Reading a nanobody interface with a DUF5615 domain-containing protein

The starting design is a 113-residue nanobody set against two helical stretches, a loop and a strand of its target, a DUF5615 domain-containing protein. All structures here are computed, and the outcomes reflect predictions about the interface, not measured affinities.

Target sequence: MKFLLDANLSPETADFLRRLFFDAKSLIEMGLGGLDDEEVIRLARKEGRAVITFDLDFGEIFYFSDPRQRGGAIVLRLEDQRVENVNAVLEAFLDRWKSKKNLKTLGRKLIILEQDRFRIIS

Starting nanobody, numbered sequentially along the chain: DVQLQASGGGSVQAGGSLRLSCVASQNVAFIDTVGWYRQVPGSQRERVALIILDYTINAGSVEGRFTISRDNAKNSIYLQMNNLKPEDSAVYYCRAFFGEDYWGQGTQVTVSS

Predicted complex (target, then binder):
Amino acid sequence: MKFLLDANLSPETADFLRRLFFDAKSLIEMGLGGLDDEEVIRLARKEGRAVITFDLDFGEIFYFSDPRQRGGAIVLRLEDQRVENVNAVLEAFLDRWKSKKNLKTLGRKLIILEQDRFRIIS
Amino acid sequence: DVQLQASGGGSVQAGGSLRLSCVASQNVAFIDTVGWYRQVPGSQRERVALIILDYTINAGSVEGRFTISRDNAKNSIYLQMNNLKPEDSAVYYCRAFFGEDYWGQGTQVTVSS
Repeated sequence: MKFLLDANLSPETADFLRRLFFDAKSLIEMGLGGLDDEEVIRLARKEGRAVITFDLDFGEIFYFSDPRQRGGAIVLRLEDQRVENVNAVLEAFLDRWKSKKNLKTLGRKLIILEQDRFRIIS
Repeated sequence: DVQLQASGGGSVQAGGSLRLSCVASQNVAFIDTVGWYRQVPGSQRERVALIILDYTINAGSVEGRFTISRDNAKNSIYLQMNNLKPEDSAVYYCRAFFGEDYWGQGTQVTVSS
């Protein structure tokens, strides 16, 4: 499963996901914090990466913009946005998703991820 | 610690072509993001073209006229500029991002009408 972390997330979270054996890249690590939404969408699609972001509008645009090539998006809705909490929430979610053997479907879902729960949109 | 040396600028009439070169001190194959920017006096440096891994992005104003490329064997990044216009006149800077930004010294492009 491959991820692209939006510029609003710390590159430390990309590092953390890589320690969990996911292929993760951060826009910040790549020097691409200045890309607009369309440019980020094209990059994520070209690379076959699900997007992780705090921005619901961006996550929805990425998910709905091409119904034939829906990309996965995880939109974080957290009060505590410290890196440690973000990492903990992502790890717990990915462990639960992996245990249900649905990892391949994650790359085609819009997920709203909160502190103690998640919702699949559409 | 990447050093970049830009060259290939010059004066040309509108409709002409130029090819800019940027030689890197490090192997550019391991640099995820390389590109060209330009700056007119009194303005901010603006993005012209990027290579991100194997994907390219061009500014809309140069789409179809400029082509960025990379030759890893020569540690070089190129910008082929065709159908040049007076508004393309600027100092062109190559960029490499490797943990931080590295910039070439710039090369002047002047397009006369």

In the binder's CDR1, Asp32 forms a salt bridge with target Lys25, and Thr33 hydrogen bonds to the backbone of target Met30. In CDR2, Ile52, Leu53, Tyr55 and Ile57 cover the target's Met30, Leu32, Leu35, Glu39, Arg42, Leu43 and Lys46. In CDR3, Phe97 lies over target Met30 and Gly31, while Arg95 hydrogen bonds to the Gly31 backbone. Framework Arg47 pairs with target Glu39. Replacements are always in the binder, and each variant is compared with the best so far, the working design.

Introduced together, T33N and L53I are a large setback for predicted binding. Both original residues touch target Met30, one through a hydrogen bond and one through nonpolar contact. The variant has no reliable placement, so contacts cannot explain why such modest replacements cost so much.

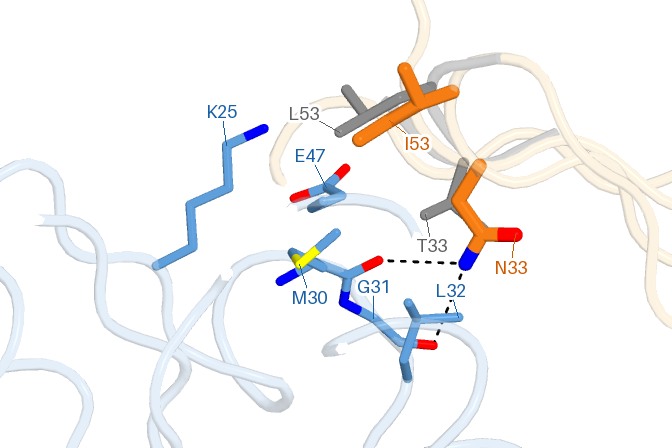
T33N and L53I near target Lys25, Met30, Gly31, Leu32 and Glu47, with old side chains gray, new ones orange and target residues blue. In every panel, a dashed line is a polar contact in that particular model; the description keeps to bonds found in a majority of the models.

The D54N, Y55L, F97Y variant is predicted to bind more avidly than the working design. Asp54 had no steady contact, but Asn54 touches target Lys46 and hydrogen bonds to Glu47, plausibly because an amide escapes the repulsion between two acids. Leu55 gives up the tyrosine's hydrogen bond to target Arg42 yet still rests against Arg42, Leu43 and Lys46. Tyr97 covers the same patch as phenylalanine. The credit cannot be divided, and all three are carried forward.

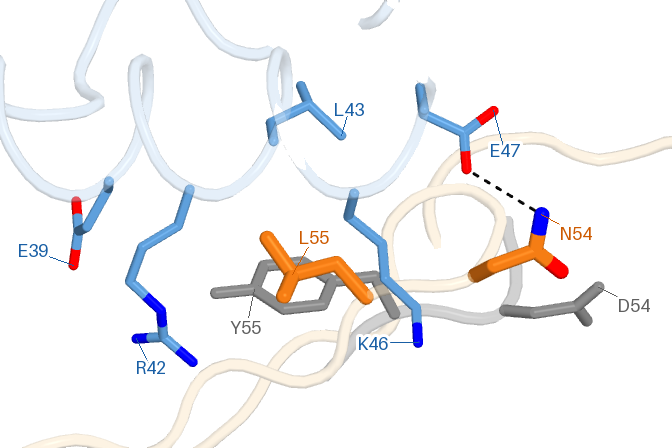
Y55L and D54N beside target Glu39, Arg42, Leu43, Lys46 and Glu47.

T33N with L53K is a probable impairment, and a large one. Leu53 now lies against target Met30 and Glu47. Lysine might pair with the glutamate, but it also brings charge to the methionine. With no dependable pose, neither replacement can be singled out.

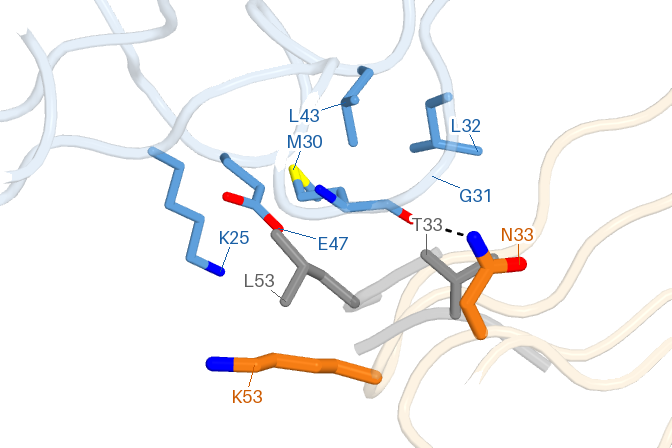
T33N and L53K among target Lys25, Met30, Gly31, Leu32, Leu43 and Glu47.

Together, N54S, I57N and Y97F set predicted binding back. Ser54 keeps the hydrogen bonds to target Glu47, and Phe97 still covers Met30 and Gly31, adding Glu29. Asn57, however, only grazes target Glu39 and Arg42, and binder Thr56 loses a backbone hydrogen bond to Arg42. Looser packing at this end of CDR2 is a reasonable suspect.

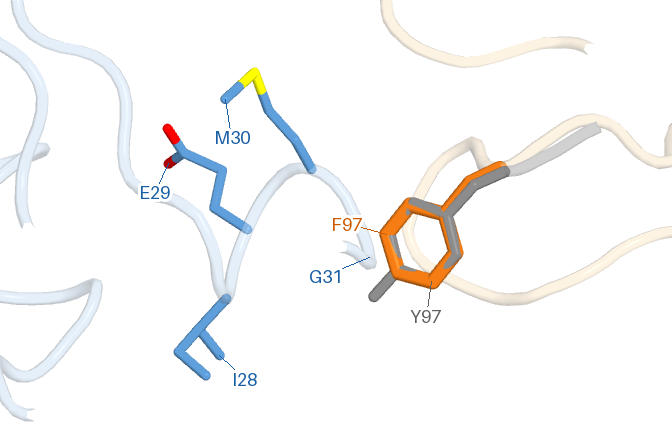
Y97F beside target Ile28, Glu29, Met30 and Gly31.

The N54Y, I57N, Y97H variant is expected to bind far less avidly, and its position is uncertain. It puts a bulky ring where a small amide met target Glu47, and more polar groups where the binder leaned on Glu39, Met30 and Gly31. Any of these could contribute.

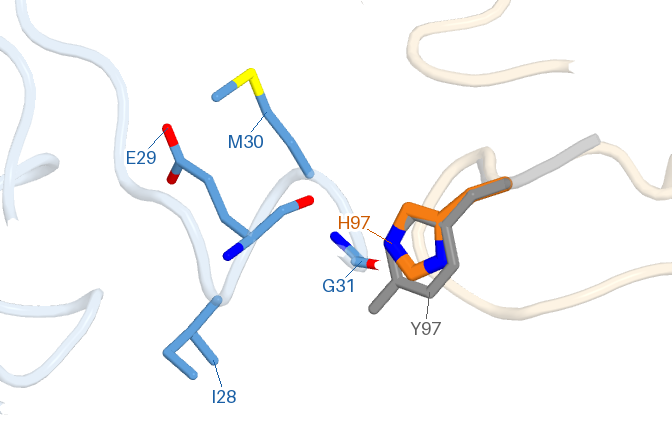
Y97H near target Ile28, Glu29, Met30 and Gly31, with the variant laid onto the earlier design's pose.

For D32L, L53T and I57M, the prediction is a severe impairment, with no trustworthy pose. Leucine cannot keep the salt bridge to target Lys25, threonine offers Met30 less nonpolar surface, and methionine puts a more flexible chain beside Glu39.

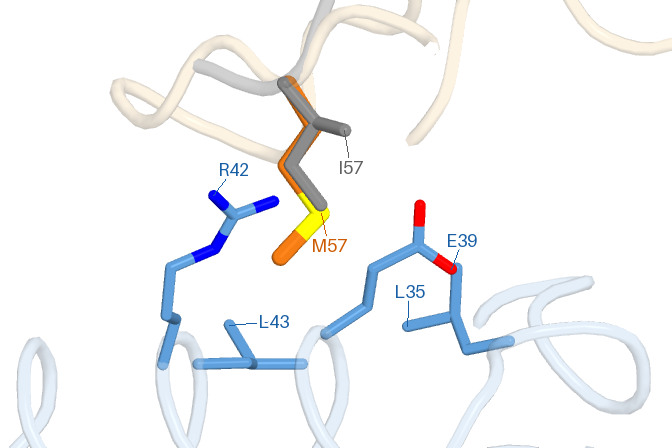
I57M near target Leu35, Glu39, Arg42 and Leu43.

Introduced as a pair, N54Y and Y97R are a major setback for modelled binding. No convincing complex emerges. Tyrosine may be too large to reproduce the hydrogen bonds to target Glu47, while arginine replaces the ring over Met30 and Gly31 with a flexible, charged chain.

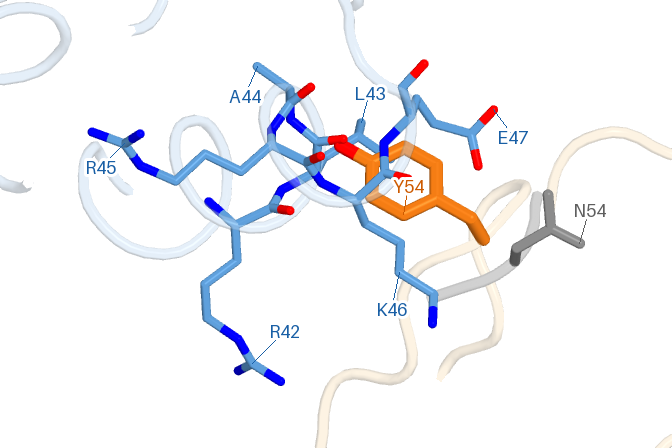
N54Y beside target Arg42 through Glu47, with the variant laid onto the earlier design's pose.

The T33L, N54M variant is likely to bind much less avidly than the working design. Both replacements remove polar side chains from hydrogen-bonding positions, facing the target's Met30 backbone and Glu47 respectively. That may be why the nanobody finds no settled position.

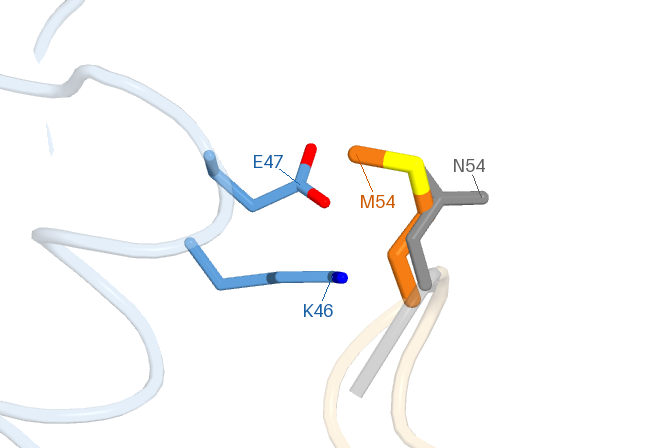
N54M near target Lys46 and Glu47, with the variant laid onto the earlier design's pose.

L55I with Y97Q is a probable impairment, again large and without a reliable pose. Isoleucine branches closer to the backbone than leucine and may fit differently against target Arg42, Leu43 and Lys46. Glutamine takes away the flat surface over Met30 and Gly31.

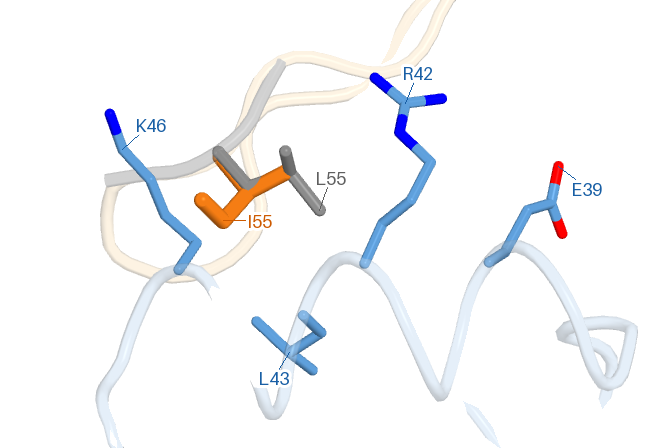
L55I against target Glu39, Arg42, Leu43 and Lys46, with the variant laid onto the earlier design's pose.

T33K and I52N together are a heavy setback for predicted binding, leaving the placement in doubt. Ile52 sits among target Leu32, Leu35 and Leu43, a greasy patch where an amide would find few partners. Lysine is probably too long to copy the threonine's bond to the Met30 backbone.

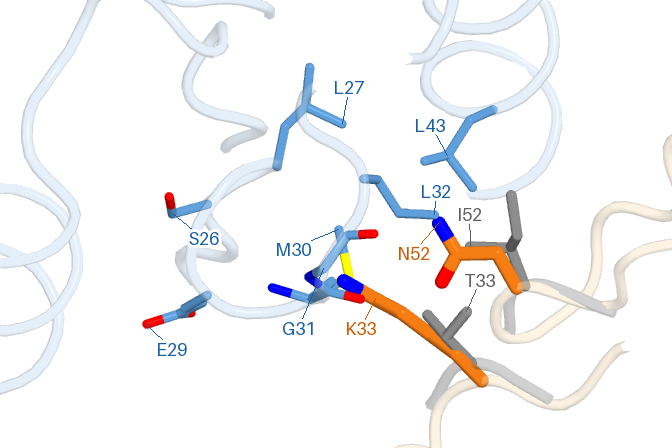
I52N and T33K near target Met30, Gly31, Leu32 and Leu43, with the variant laid onto the earlier design's pose.

The L53Y, Y97L variant is expected to bind far more weakly. Both residues border target Met30, and the edit swaps their ring and branched side chains. No firm pose results, which suggests that shape matters here as well as hydrophobicity.

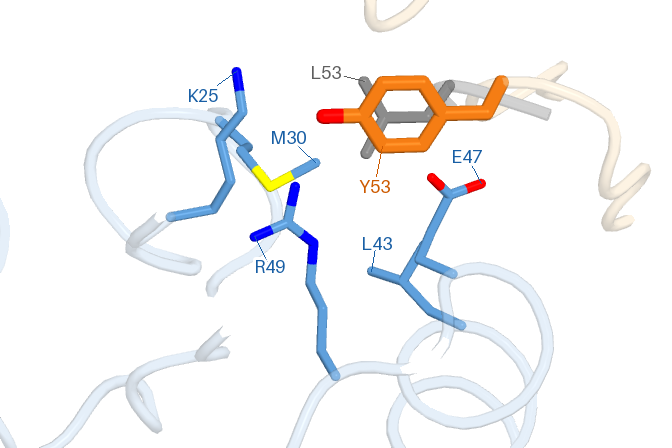
L53Y among target Lys25, Met30, Leu43, Glu47 and Arg49.

D32E with T33I is a probable impairment. Glu32 keeps the salt bridge to target Lys25 but loses touch with Met30. Ile33 trades the hydrogen bond to the Met30 backbone for nonpolar contact with Met30 and Leu32, and binder Arg95 picks up a bond to that backbone. Farther away, Asn54 loses its hydrogen bonds to target Glu47, so the cost may come from a shift across the interface.

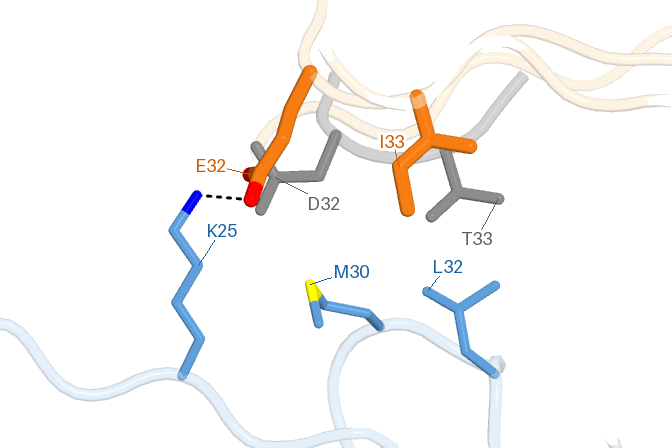
T33I and D32E beside target Lys25, Met30 and Leu32.

Introduced into this binder, T33L and Y97I are a large setback for computed binding, with no credible pose. Leucine has no side-chain donor for the target's Met30 backbone, and isoleucine lacks the flat face that can lie close over Gly31.

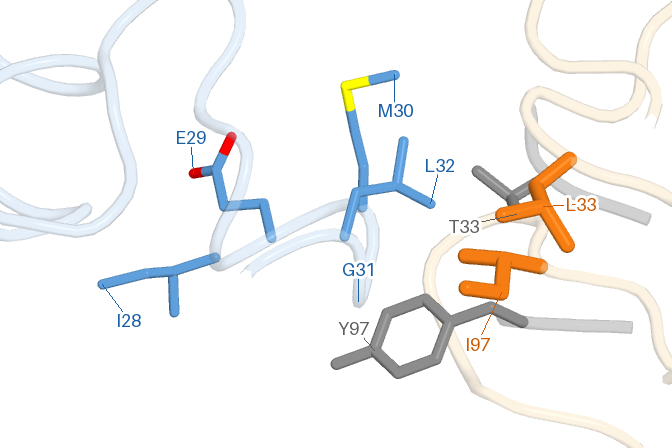
Y97I and T33L near target Ile28 through Leu32.

The L53I, I57L variant is predicted to bind more avidly than the working design. Ile53 keeps target Met30 and Glu47 and also reaches Lys25, while Leu57 stays against Glu39. Some contacts lapse, including binder Asp32 with target Met30, Ile52 with Leu35, and the backbone hydrogen bond between Asn54 and Glu47. Both replacements keep size and hydrophobicity, so a better fit of shape is the likely gain. Both are carried forward.

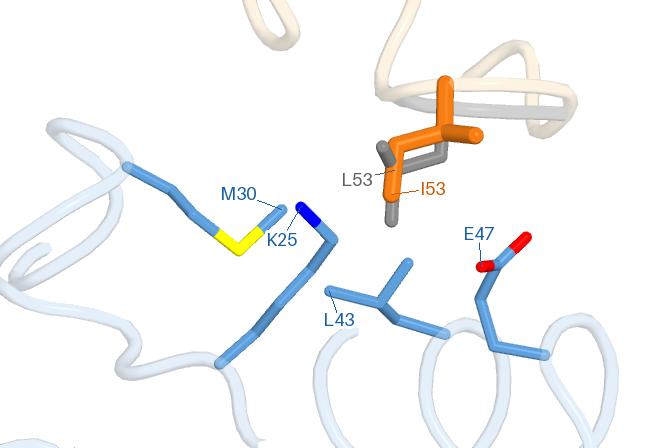
L53I among target Lys25, Met30, Leu43 and Glu47.

For D32S, L57K and Y97Q, the forecast is a severe impairment. Serine gives up the charge that pairs with target Lys25, and glutamine removes the ring beside Met30. Lys57 could in principle pair with target Glu39, but no dependable pose shows it doing so.

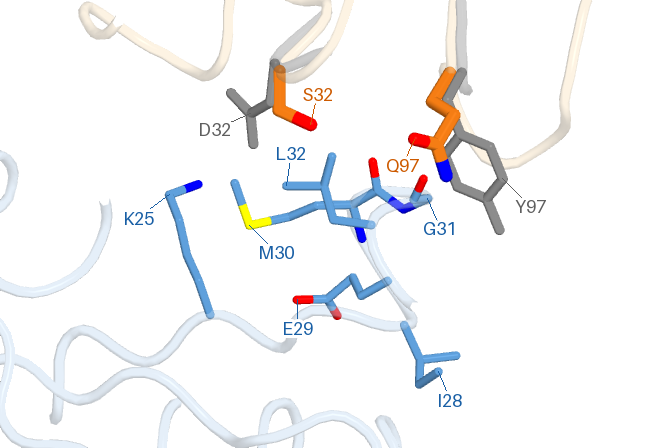
Y97Q and D32S near target Lys25 and Ile28 through Leu32, with the variant laid onto the earlier design's pose.

T33N and D101P together improve predicted binding, and both are carried forward. Like the threonine, Asn33 hydrogen bonds to the target's Met30 backbone and touches Leu32. Position 101 makes no steady contact before or after, though proline may stiffen CDR3. The contacts that lapsed with L53I and I57L return, while binder Arg95 loses its bond to target Gly31. Notice that T33N and L53I, which fared so badly in the starting design, now coexist: their effect evidently depends on the rest of the binder.

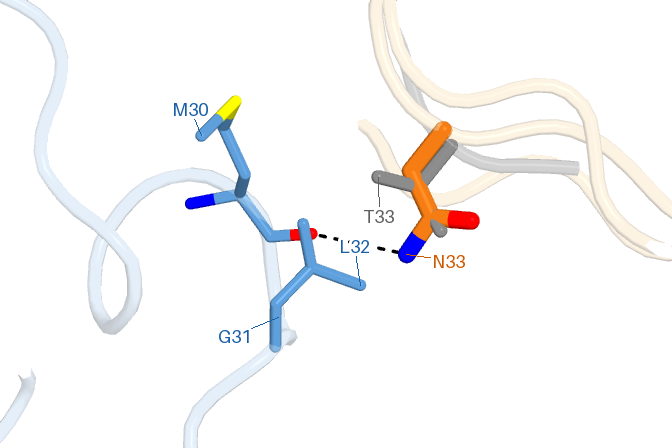
T33N beside target Met30, Gly31 and Leu32.

The N33D, N54D, L57I variant is likely to bind far less avidly, and it has no reliable placement. Isoleucine at 57 served in earlier working designs, so suspicion falls on the aspartates. Their charged side chains cannot donate hydrogen bonds, and Asp54 would face the like charge of target Glu47.

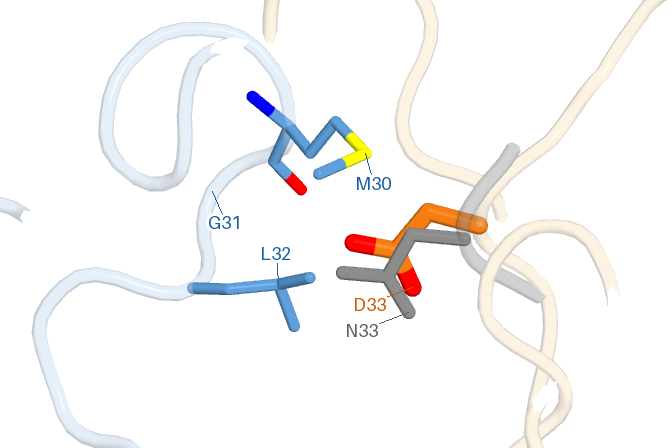
N33D near target Met30, Gly31 and Leu32, with the variant laid onto the earlier design's pose.

The best design overall carries T33N, L53I, D54N, Y55L, I57L, F97Y and D101P. It is predicted to bind far better than the start, and its interface is modelled with confidence.

Final sequence: DVQLQASGGGSVQAGGSLRLSCVASQNVAFIDNVGWYRQVPGSQRERVALIIINLTLNAGSVEGRFTISRDNAKNSIYLQMNNLKPEDSAVYYCRAYFGEPYWGQGTQVTVSS

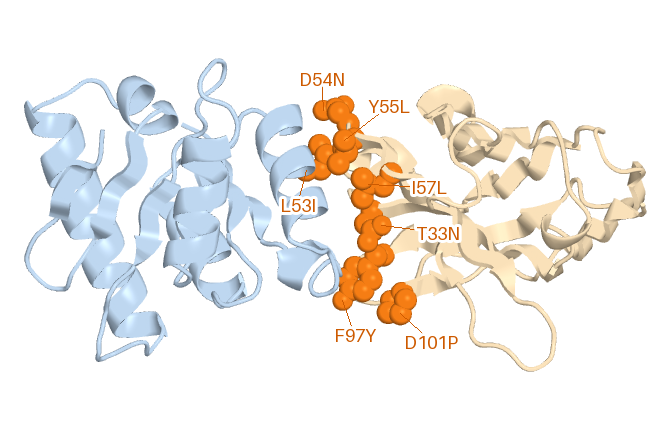
The final complex, with the target pale blue, the binder pale orange and side chains that differ from the start as orange spheres.

For this target, the predictions favor a nonpolar CDR2 surface bordered by polar contacts. Binder Ile52 covers target Leu32, Leu35 and Leu43, Ile53 lies by Met30, and Leu55 and Leu57 rest on the helix bearing Glu39, Arg42 and Lys46. Position 97 favors tyrosine or phenylalanine over target Met30 and Gly31. Position 33 favors a small neutral donor for the Met30 backbone, and position 54 a small neutral partner for Glu47, with asparagine at both in the best design. Binder Asp32 and Arg47 supply salt bridges to target Lys25 and Glu39, and Thr56 adds a backbone hydrogen bond to Arg42.

The predictions disfavor acidic or bulky side chains at 33 and 54, polar ones at 52, 53 and 57, loss of the acid at 32, and anything tried at 97 other than tyrosine or phenylalanine. Because every variant combines replacements, these preferences are inferences, and a replacement that fares poorly in one setting can deserve another test in the next.